User: The target is a nitrate reductase from Hyphomicrobiales, possibly just one domain. Where does this nanobody sit on it?
Target: MSGFFNPFAPKARGAGDSSTRIKHWVRKYLPLPDDVVVSVNQISCREAGCPDIETVIGIFRPGEPVQKLRLFRPITDVTEGDVEEASRSALIRRPADPQ
Starting nanobody: EVQLQASGGGLVQAGGSLRLSCAASGSTLSLTPTAWYRQSPGKERELVAKSWKDSTSYADSVKGRFTISNDAAKNTVDLQMNSLKPEDTAVYYCNAILAVTLSDDDDDDDVWGQGTQVTVSS

A model of the two together, with the target as the first chain:
Amino acid sequence: MSGFFNPFAPKARGAGDSSTRIKHWVRKYLPLPDDVVVSVNQISCREAGCPDIETVIGIFRPGEPVQKLRLFRPITDVTEGDVEEASRSALIRRPADPQ
Amino acid sequence: EVQLQASGGGLVQAGGSLRLSCAASGSTLSLTPTAWYRQSPGKERELVAKSWKDSTSYADSVKGRFTISNDAAKNTVDLQMNSLKPEDTAVYYCNAILAVTLSDDDDDDDVWGQGTQVTVSS
């Protein structure tokens, strides 16, 4: 991280590999058309009841507000089970917005 | 819309026990960090207990006396308060961090229940 090479370190930042896995899991559990963009970012959570780190999945459906799924753990610790549970919650809480 | 409803407050003698309960609608509490706070008149609201998965944390003043727990079947977060002291007298508030939000929502990333009064007489 600080610029020195360590051959035993995870691949650079690890977040890139985790991001790809998480995007794959999101599309596995949420039926999303190809024109929907999925983003995955790790951010700080400063709220007193929150862990220090969270992973935010953004779902960018054309013409709709961004739907955010919050996983309250570092991106490298996110599991497939975490994404499956969050995806189910997103379906249940989806706004009633018939097309 | 997510709503929290806190209950279980009341008047109790020092050394007694109370169980507070916070029920949620519109959100699944087991998927989000939850917490109990309290506020005495003229003082700042303080964190009493928080819970996320297997991790719990307590204010030093309540450690060993209070227990936070989630009941997934009832969709509640509860606070068991034992060995109550007069200094525990406060309005108690529950809080849950929202796990699924929309970017055009005016609301914050969390939601608060109405307070429930706990009064501990000496």

Expert: It lies along the target's Pro65 to Arg73 stretch, between the Glu47 to Pro51 loop and the region from Asp82 to Arg94. All structures and outcomes here are computed, not measured. Numbering is sequential along each chain, not an antibody scheme.

User: Swaps are in the binder, and the residues they touch are the target's. In CDR2, Trp52 packs against Pro51 and Phe72 and hydrogen-bonds to Phe72's backbone; in CDR3, Asp104 touches Pro65. What do Trp52 to Phe and Asp104 to Asn do?

Expert: They leave predicted binding about unchanged, so the parent sequence, our running best, stays. Phe52 keeps the packing without the hydrogen bond, and Asn104 grazes Val66.

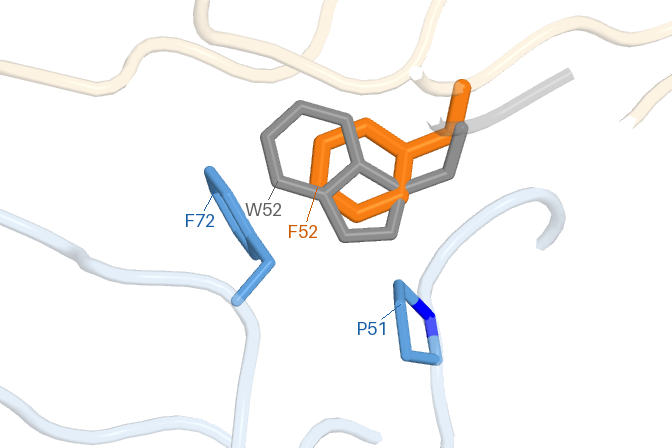
Trp52 to Phe beside Pro51 and Phe72, with the old side chain gray, the new orange and target residues blue. Each close-up shows one of several predicted models, with close polar atoms joined by dashes; some don't hold up in repeat predictions, and the text doesn't count them.

User: In CDR3, Ala99 pairs backbones with Arg70, Leu102 touches Gln67 and Pro95, and Asp110 has no steady partner. How would you tag Ala99 to Asn, Leu102 to Trp and Asp110 to Asn?

Expert: Better, by prediction; this becomes the parent sequence. Asn99 keeps the pairing, Trp102 rests on Gln67 and Arg94, and Asn110 brushes Glu47. A broader ring and less negative charge may help, but the credit is shared.

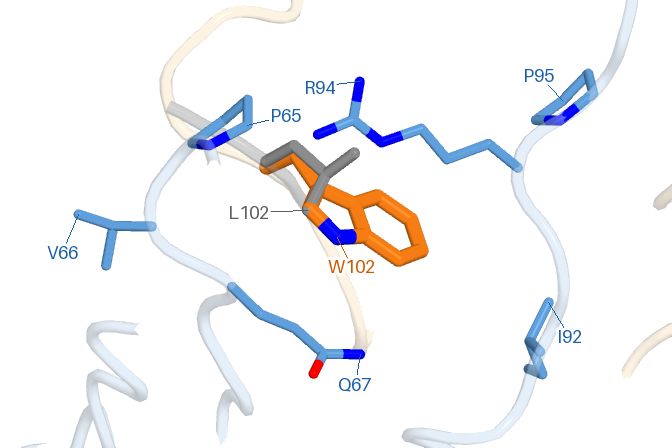
Leu102 to Trp near Gln67, Arg94 and Pro95.

User: The backbones of Leu98 and Thr101 bond to Arg70 and Lys68, respectively. Should Leu98 to Met with Thr101 to Val raise affinity?

Expert: No real change is expected, and neither swap is kept. Both bonds persist, probably because they use the main chain, while Val101 adds packing on Lys68 and Arg70.

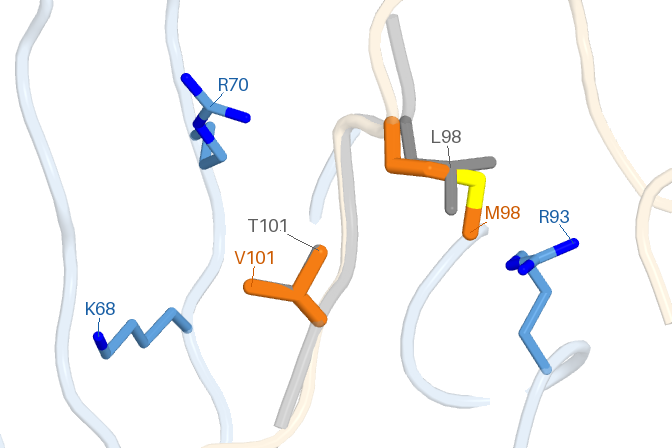
Thr101 to Val and Leu98 to Met near Lys68, Arg70 and Arg93.

User: What does Leu98 to Gly do, given that backbone bond to Arg70?

Expert: It severely impairs predicted binding, with no reliable placement of the binder. Leucine may support the shape of CDR3, which glycine would loosen.

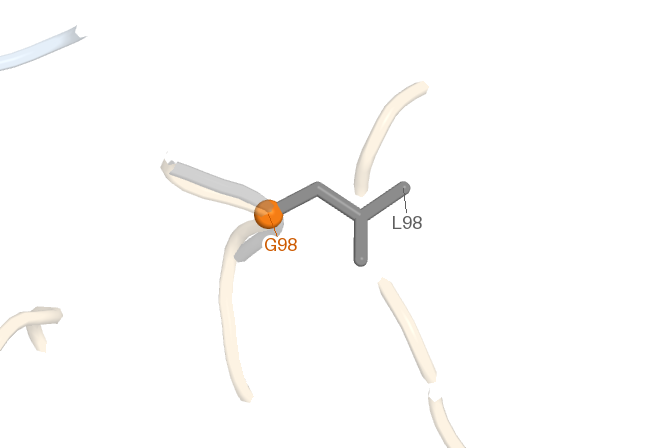
Leu98 to Gly, with no target residue close enough to draw.

User: Trp52 still holds Pro51 and Phe72. Is Trp52 to Tyr better, worse or a tie?

Expert: Better in the model, and it joins the parent sequence. Tyr52 packs on Phe72 and bonds to its backbone, while binder Lys53 gains a salt bridge to Asp82. A smaller ring that still donates a hydrogen bond may fit more comfortably.

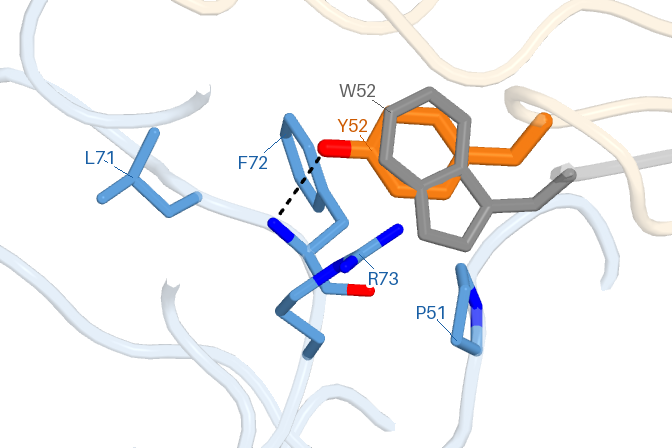
Trp52 to Tyr beside Pro51, Phe72 and Arg73.

User: Val100 nestles against Gln67, Leu69 and Ser89, Asp105 has no steady partner, and Asp109 salt-bridges Arg70. Would Val100 to Asn, Asp105 to Tyr and Asp109 to Trp increase affinity?

Expert: No; a large decrease is expected. Asn100 only skims Arg93, Tyr105 finds no partner, and Trp109 merely leans on Arg70. Losing the nonpolar packing, the charge pair or both could be responsible.

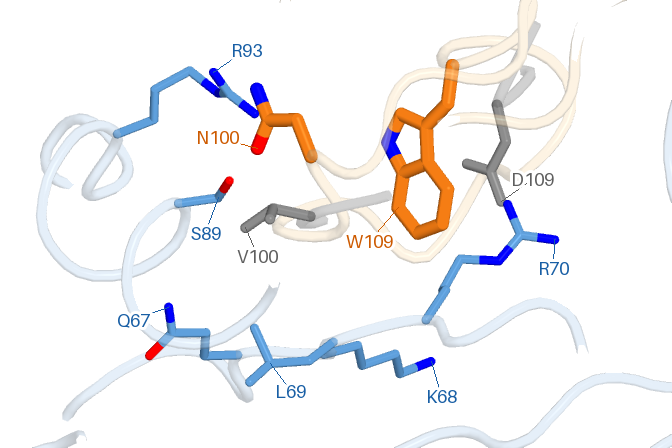
Val100 to Asn and Asp109 to Trp near Gln67, Leu69, Arg70 and Ser89.

User: CDR1's Leu31 touches Glu85, Trp102 covers Pro65 and Gln67, and Ser103 hydrogen-bonds to Val66. Explain the effect of Leu31 to Glu, Trp102 to Asp and Ser103 to Val.

Expert: Predicted binding falls sharply, and no trustworthy arrangement emerges. Possible causes include Glu31 repelling Glu85 and the loss of the tryptophan ring or serine hydroxyl.

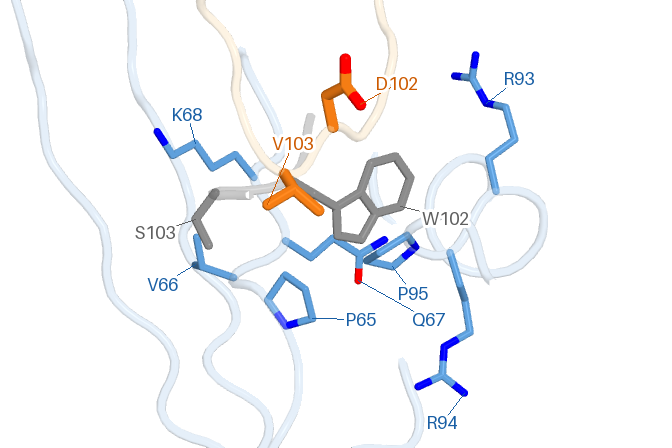
Trp102 to Asp and Ser103 to Val near Pro65, Val66 and Gln67.

User: Leu98 now just grazes Arg70 and Phe72. How does Leu98 to Phe rate?

Expert: Worse, as modelled. Phe98 makes the same faint contacts, but binder Lys50 lets go of Ala48 and Gly49. A rigid ring may disturb the loop where flexible methionine did not.

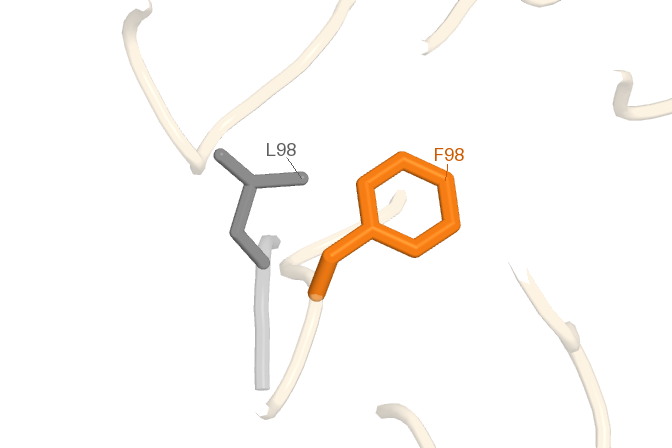
Leu98 to Phe, with no target residue in drawing range.

User: Thr101 pairs backbones with Lys68. Is Thr101 to Gly expected to strengthen binding?

Expert: No, a tie is expected, so threonine stays. Gly101 keeps the pairing, suggesting this side chain is dispensable.

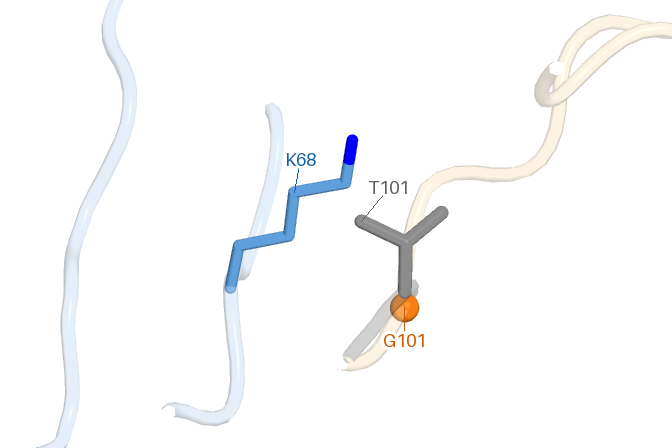
Thr101 to Gly beside Lys68.

User: Tyr52 packs on and bonds to Phe72. What does Tyr52 to Pro do?

Expert: It greatly weakens predicted binding. Pro52 scarcely reaches Gly49, and binder Pro33 and Lys50 lose contacts too. Proline lacks the aromatic reach and may also distort CDR2.

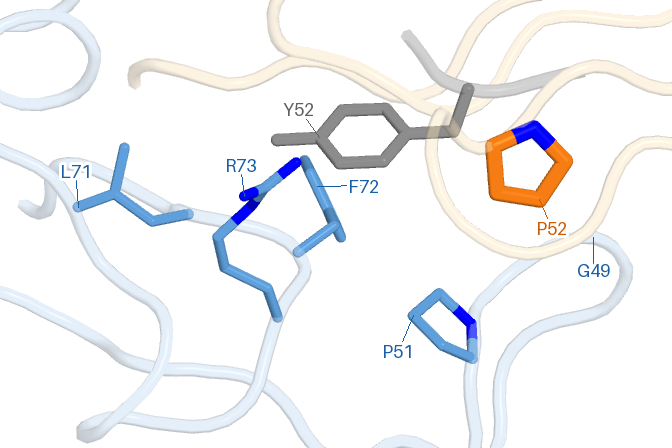
Tyr52 to Pro near Gly49, Pro51 and Phe72.

User: CDR1's Pro33 meets Pro51 and Phe72, Leu98 grazes Arg70 and Phe72, and Trp102 covers Pro65 and Gln67. Your verdict on Pro33 to Ala, Leu98 to Asp and Trp102 to Phe?

Expert: Far worse, by prediction. The binder shifts: Ala33 keeps Phe72, Asp98 salt-bridges Arg93, and Phe102 touches Gln67 and Arg93 through Pro95. These contacts apparently cannot replace the lost hydrogen bonds from binder Lys50 and Tyr52.

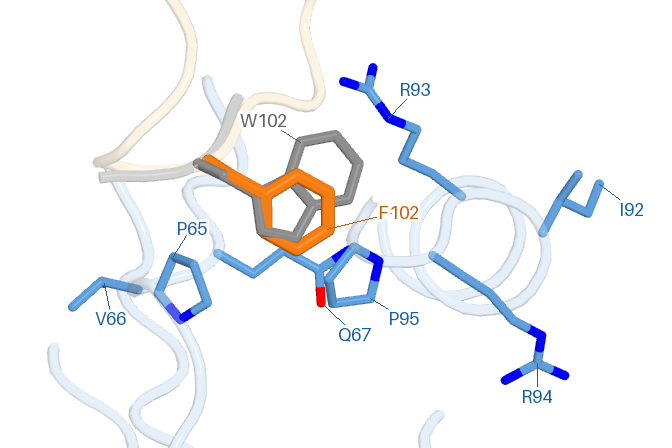
Trp102 to Phe near Gln67, Arg93, Arg94 and Pro95.

User: Val100 sits against Gln67, Leu69 and Ser89, Thr101 pairs with Lys68, and Trp102 covers Pro65 and Gln67. Do Val100 to Ile, Thr101 to Val and Trp102 to Thr raise affinity?

Expert: No; a decrease is expected. Ile100 moves toward Ala90 and Arg93, Val101 keeps its pairing, and Thr102 makes only glancing contact. Val101 was tolerated earlier, so the other swaps are likelier causes.

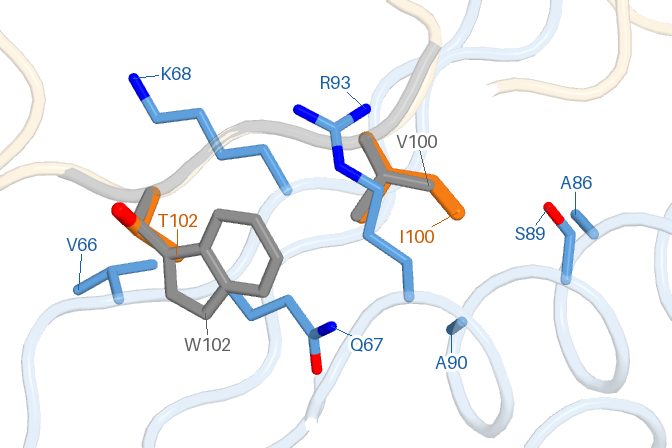
Val100 to Ile and Trp102 to Thr near Gln67, Ser89, Ala90 and Arg93.

User: What does Trp102 to Ile alone do, at that Pro65 and Gln67 contact?

Expert: It impairs modelled binding. Ile102 touches both, but binder Val100 loses Leu69 and Ser103 loses its side-chain bond to Val66. The large ring may help seat its neighbours.

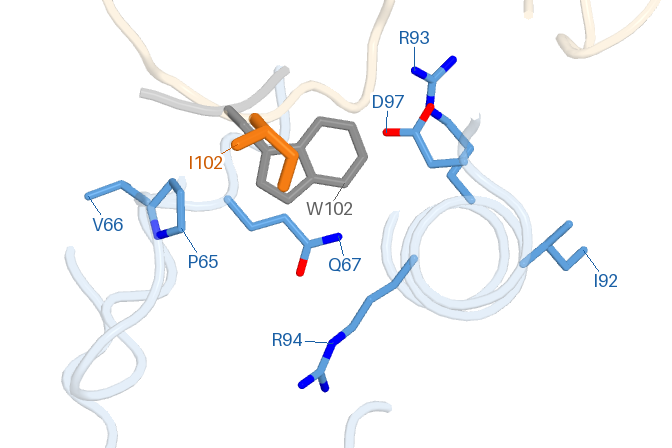
Trp102 to Ile near Pro65, Val66 and Gln67.

User: Thr101 still pairs with Lys68. How does the Thr101 to Asp mutant rate?

Expert: Far worse in the prediction. The pairing survives, but no salt bridge to Lys68 forms, and binder Val100 loses Gln67. Since valine and glycine were tolerated, aspartate's charge may be the problem, though the contacts don't show why.

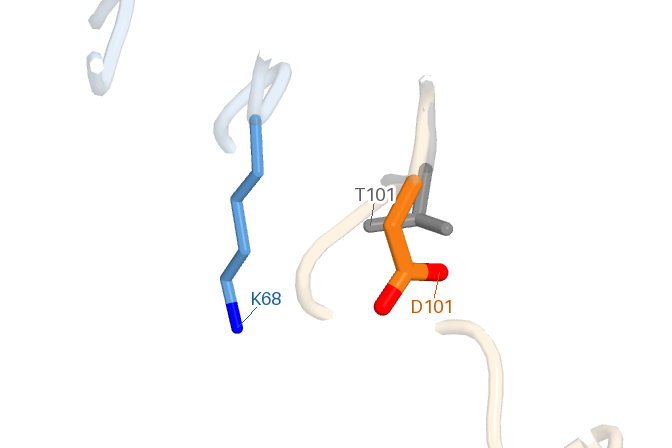
Thr101 to Asp beside Lys68.

User: Pro33 meets Pro51 and Phe72, while Asp105 remains unpartnered. Should Pro33 to Val with Asp105 to Leu improve affinity?

Expert: No, weaker binding is expected. Val33 touches Gly49 and Phe72, and Leu105 reaches Pro95. Binder Leu31, Lys50 and Trp102 each lose contact somewhere, which may outweigh those gains.

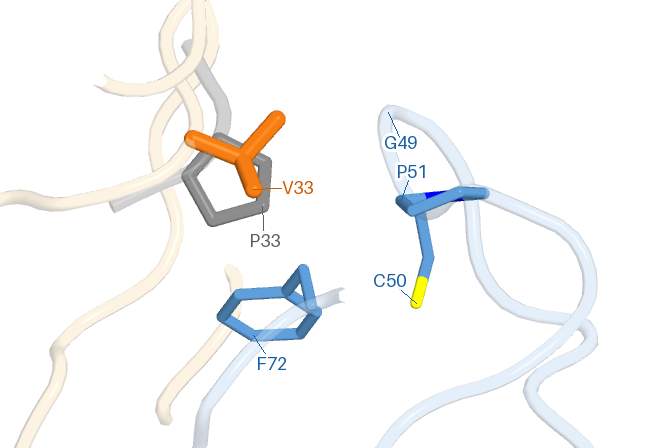
Pro33 to Val near Gly49, Pro51 and Phe72.

User: Leu31 touches Glu85, and Tyr52 holds Phe72. What follows from Leu31 to Ala and Tyr52 to Lys?

Expert: Predicted binding drops steeply. Ala31 still touches Glu85, but Lys52 leaves Phe72 and only brushes Pro51. As with proline, the missing aromatic ring is the likely cause.

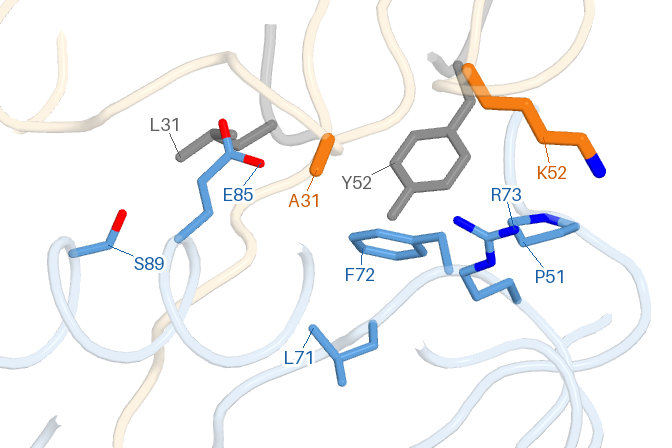
Tyr52 to Lys and Leu31 to Ala near Pro51, Phe72 and Glu85.

User: With Leu31 on Glu85 and Pro33 on Pro51 and Phe72, how would you tag Leu31 to Gly plus Pro33 to Ile?

Expert: Better, as computed; both enter the parent sequence. Gly31 lightly touches Phe72 and Glu85, Ile33 packs on Phe72, and binder Lys50 moves its hydrogen bond from Ala48 to Gly49. Glycine may let CDR1 settle around the bulkier isoleucine, though neither swap is tested alone.

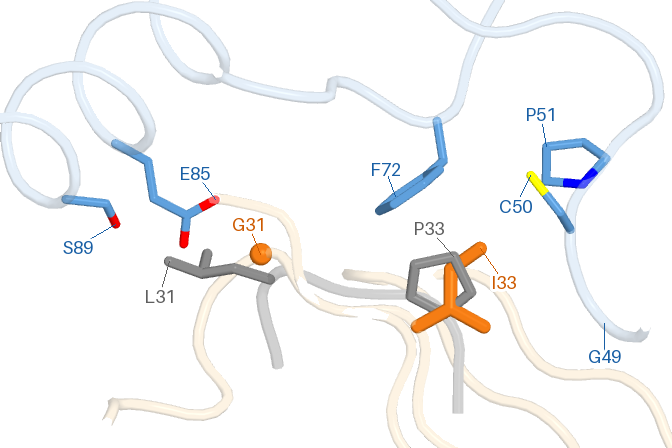
Pro33 to Ile and Leu31 to Gly near Pro51, Phe72 and Glu85.

User: Ile33 packs on Phe72, Leu98 grazes Arg70 and Phe72, and Asp105 now salt-bridges Arg94. Would Ile33 to Val, Leu98 to Tyr and Asp105 to His increase affinity?

Expert: No; a large decrease is expected. Val33 touches Pro51 and Phe72, Tyr98 adds nothing, and His105 only rests on Arg94. Binder Asp109 also loses its salt bridge to Arg70. The broken charge pairs and another ring at 98 may all contribute.

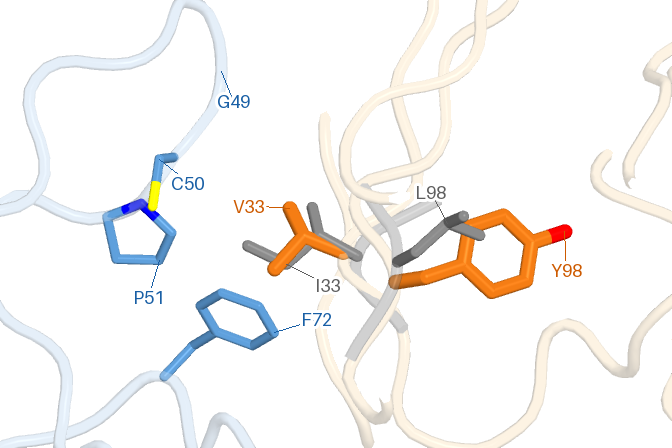
Ile33 to Val and Leu98 to Tyr near Pro51 and Phe72.

User: Which design comes out best overall?

Expert: The one carrying Leu31 to Gly, Pro33 to Ile, Trp52 to Tyr, Ala99 to Asn, Leu102 to Trp and Asp110 to Asn. It is predicted to bind far better than the start, with a confidently modelled interface.
Final nanobody: EVQLQASGGGLVQAGGSLRLSCAASGSTLSGTITAWYRQSPGKERELVAKSYKDSTSYADSVKGRFTISNDAAKNTVDLQMNSLKPEDTAVYYCNAILNVTWSDDDDDDNVWGQGTQVTVSS

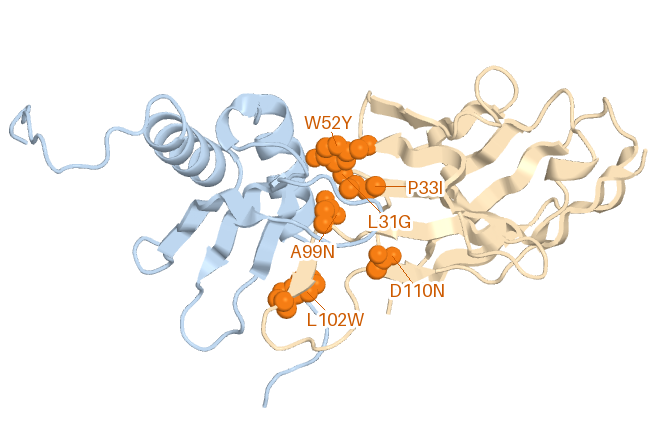
The final complex, with the target pale blue, the binder pale orange and the changed side chains as orange spheres.

User: What does this target want from a binder?

Expert: The predictions favor a CDR3 whose backbone at 99, 101 and 103 pairs with target Arg70, Lys68 and Val66. Along it they favor nonpolar valine at 100, an uncharged residue at 101, broad tryptophan at 102, and leucine or methionine at 98, probably for loop shape.

Against target Phe72, they favor an aromatic at 52, preferably tyrosine, and isoleucine at 33 together with glycine at 31. Around the edges, the best model has binder Lys50 bonding to Gly49, Lys53 pairing with Asp82 and Glu85, Asp104 and Asp105 with Arg94, and Asp109 with Arg70, though none is tested alone.

They argue against glycine or rings at 98, aspartate at 101, smaller side chains at 102, and giving up the aromatic ring at 52.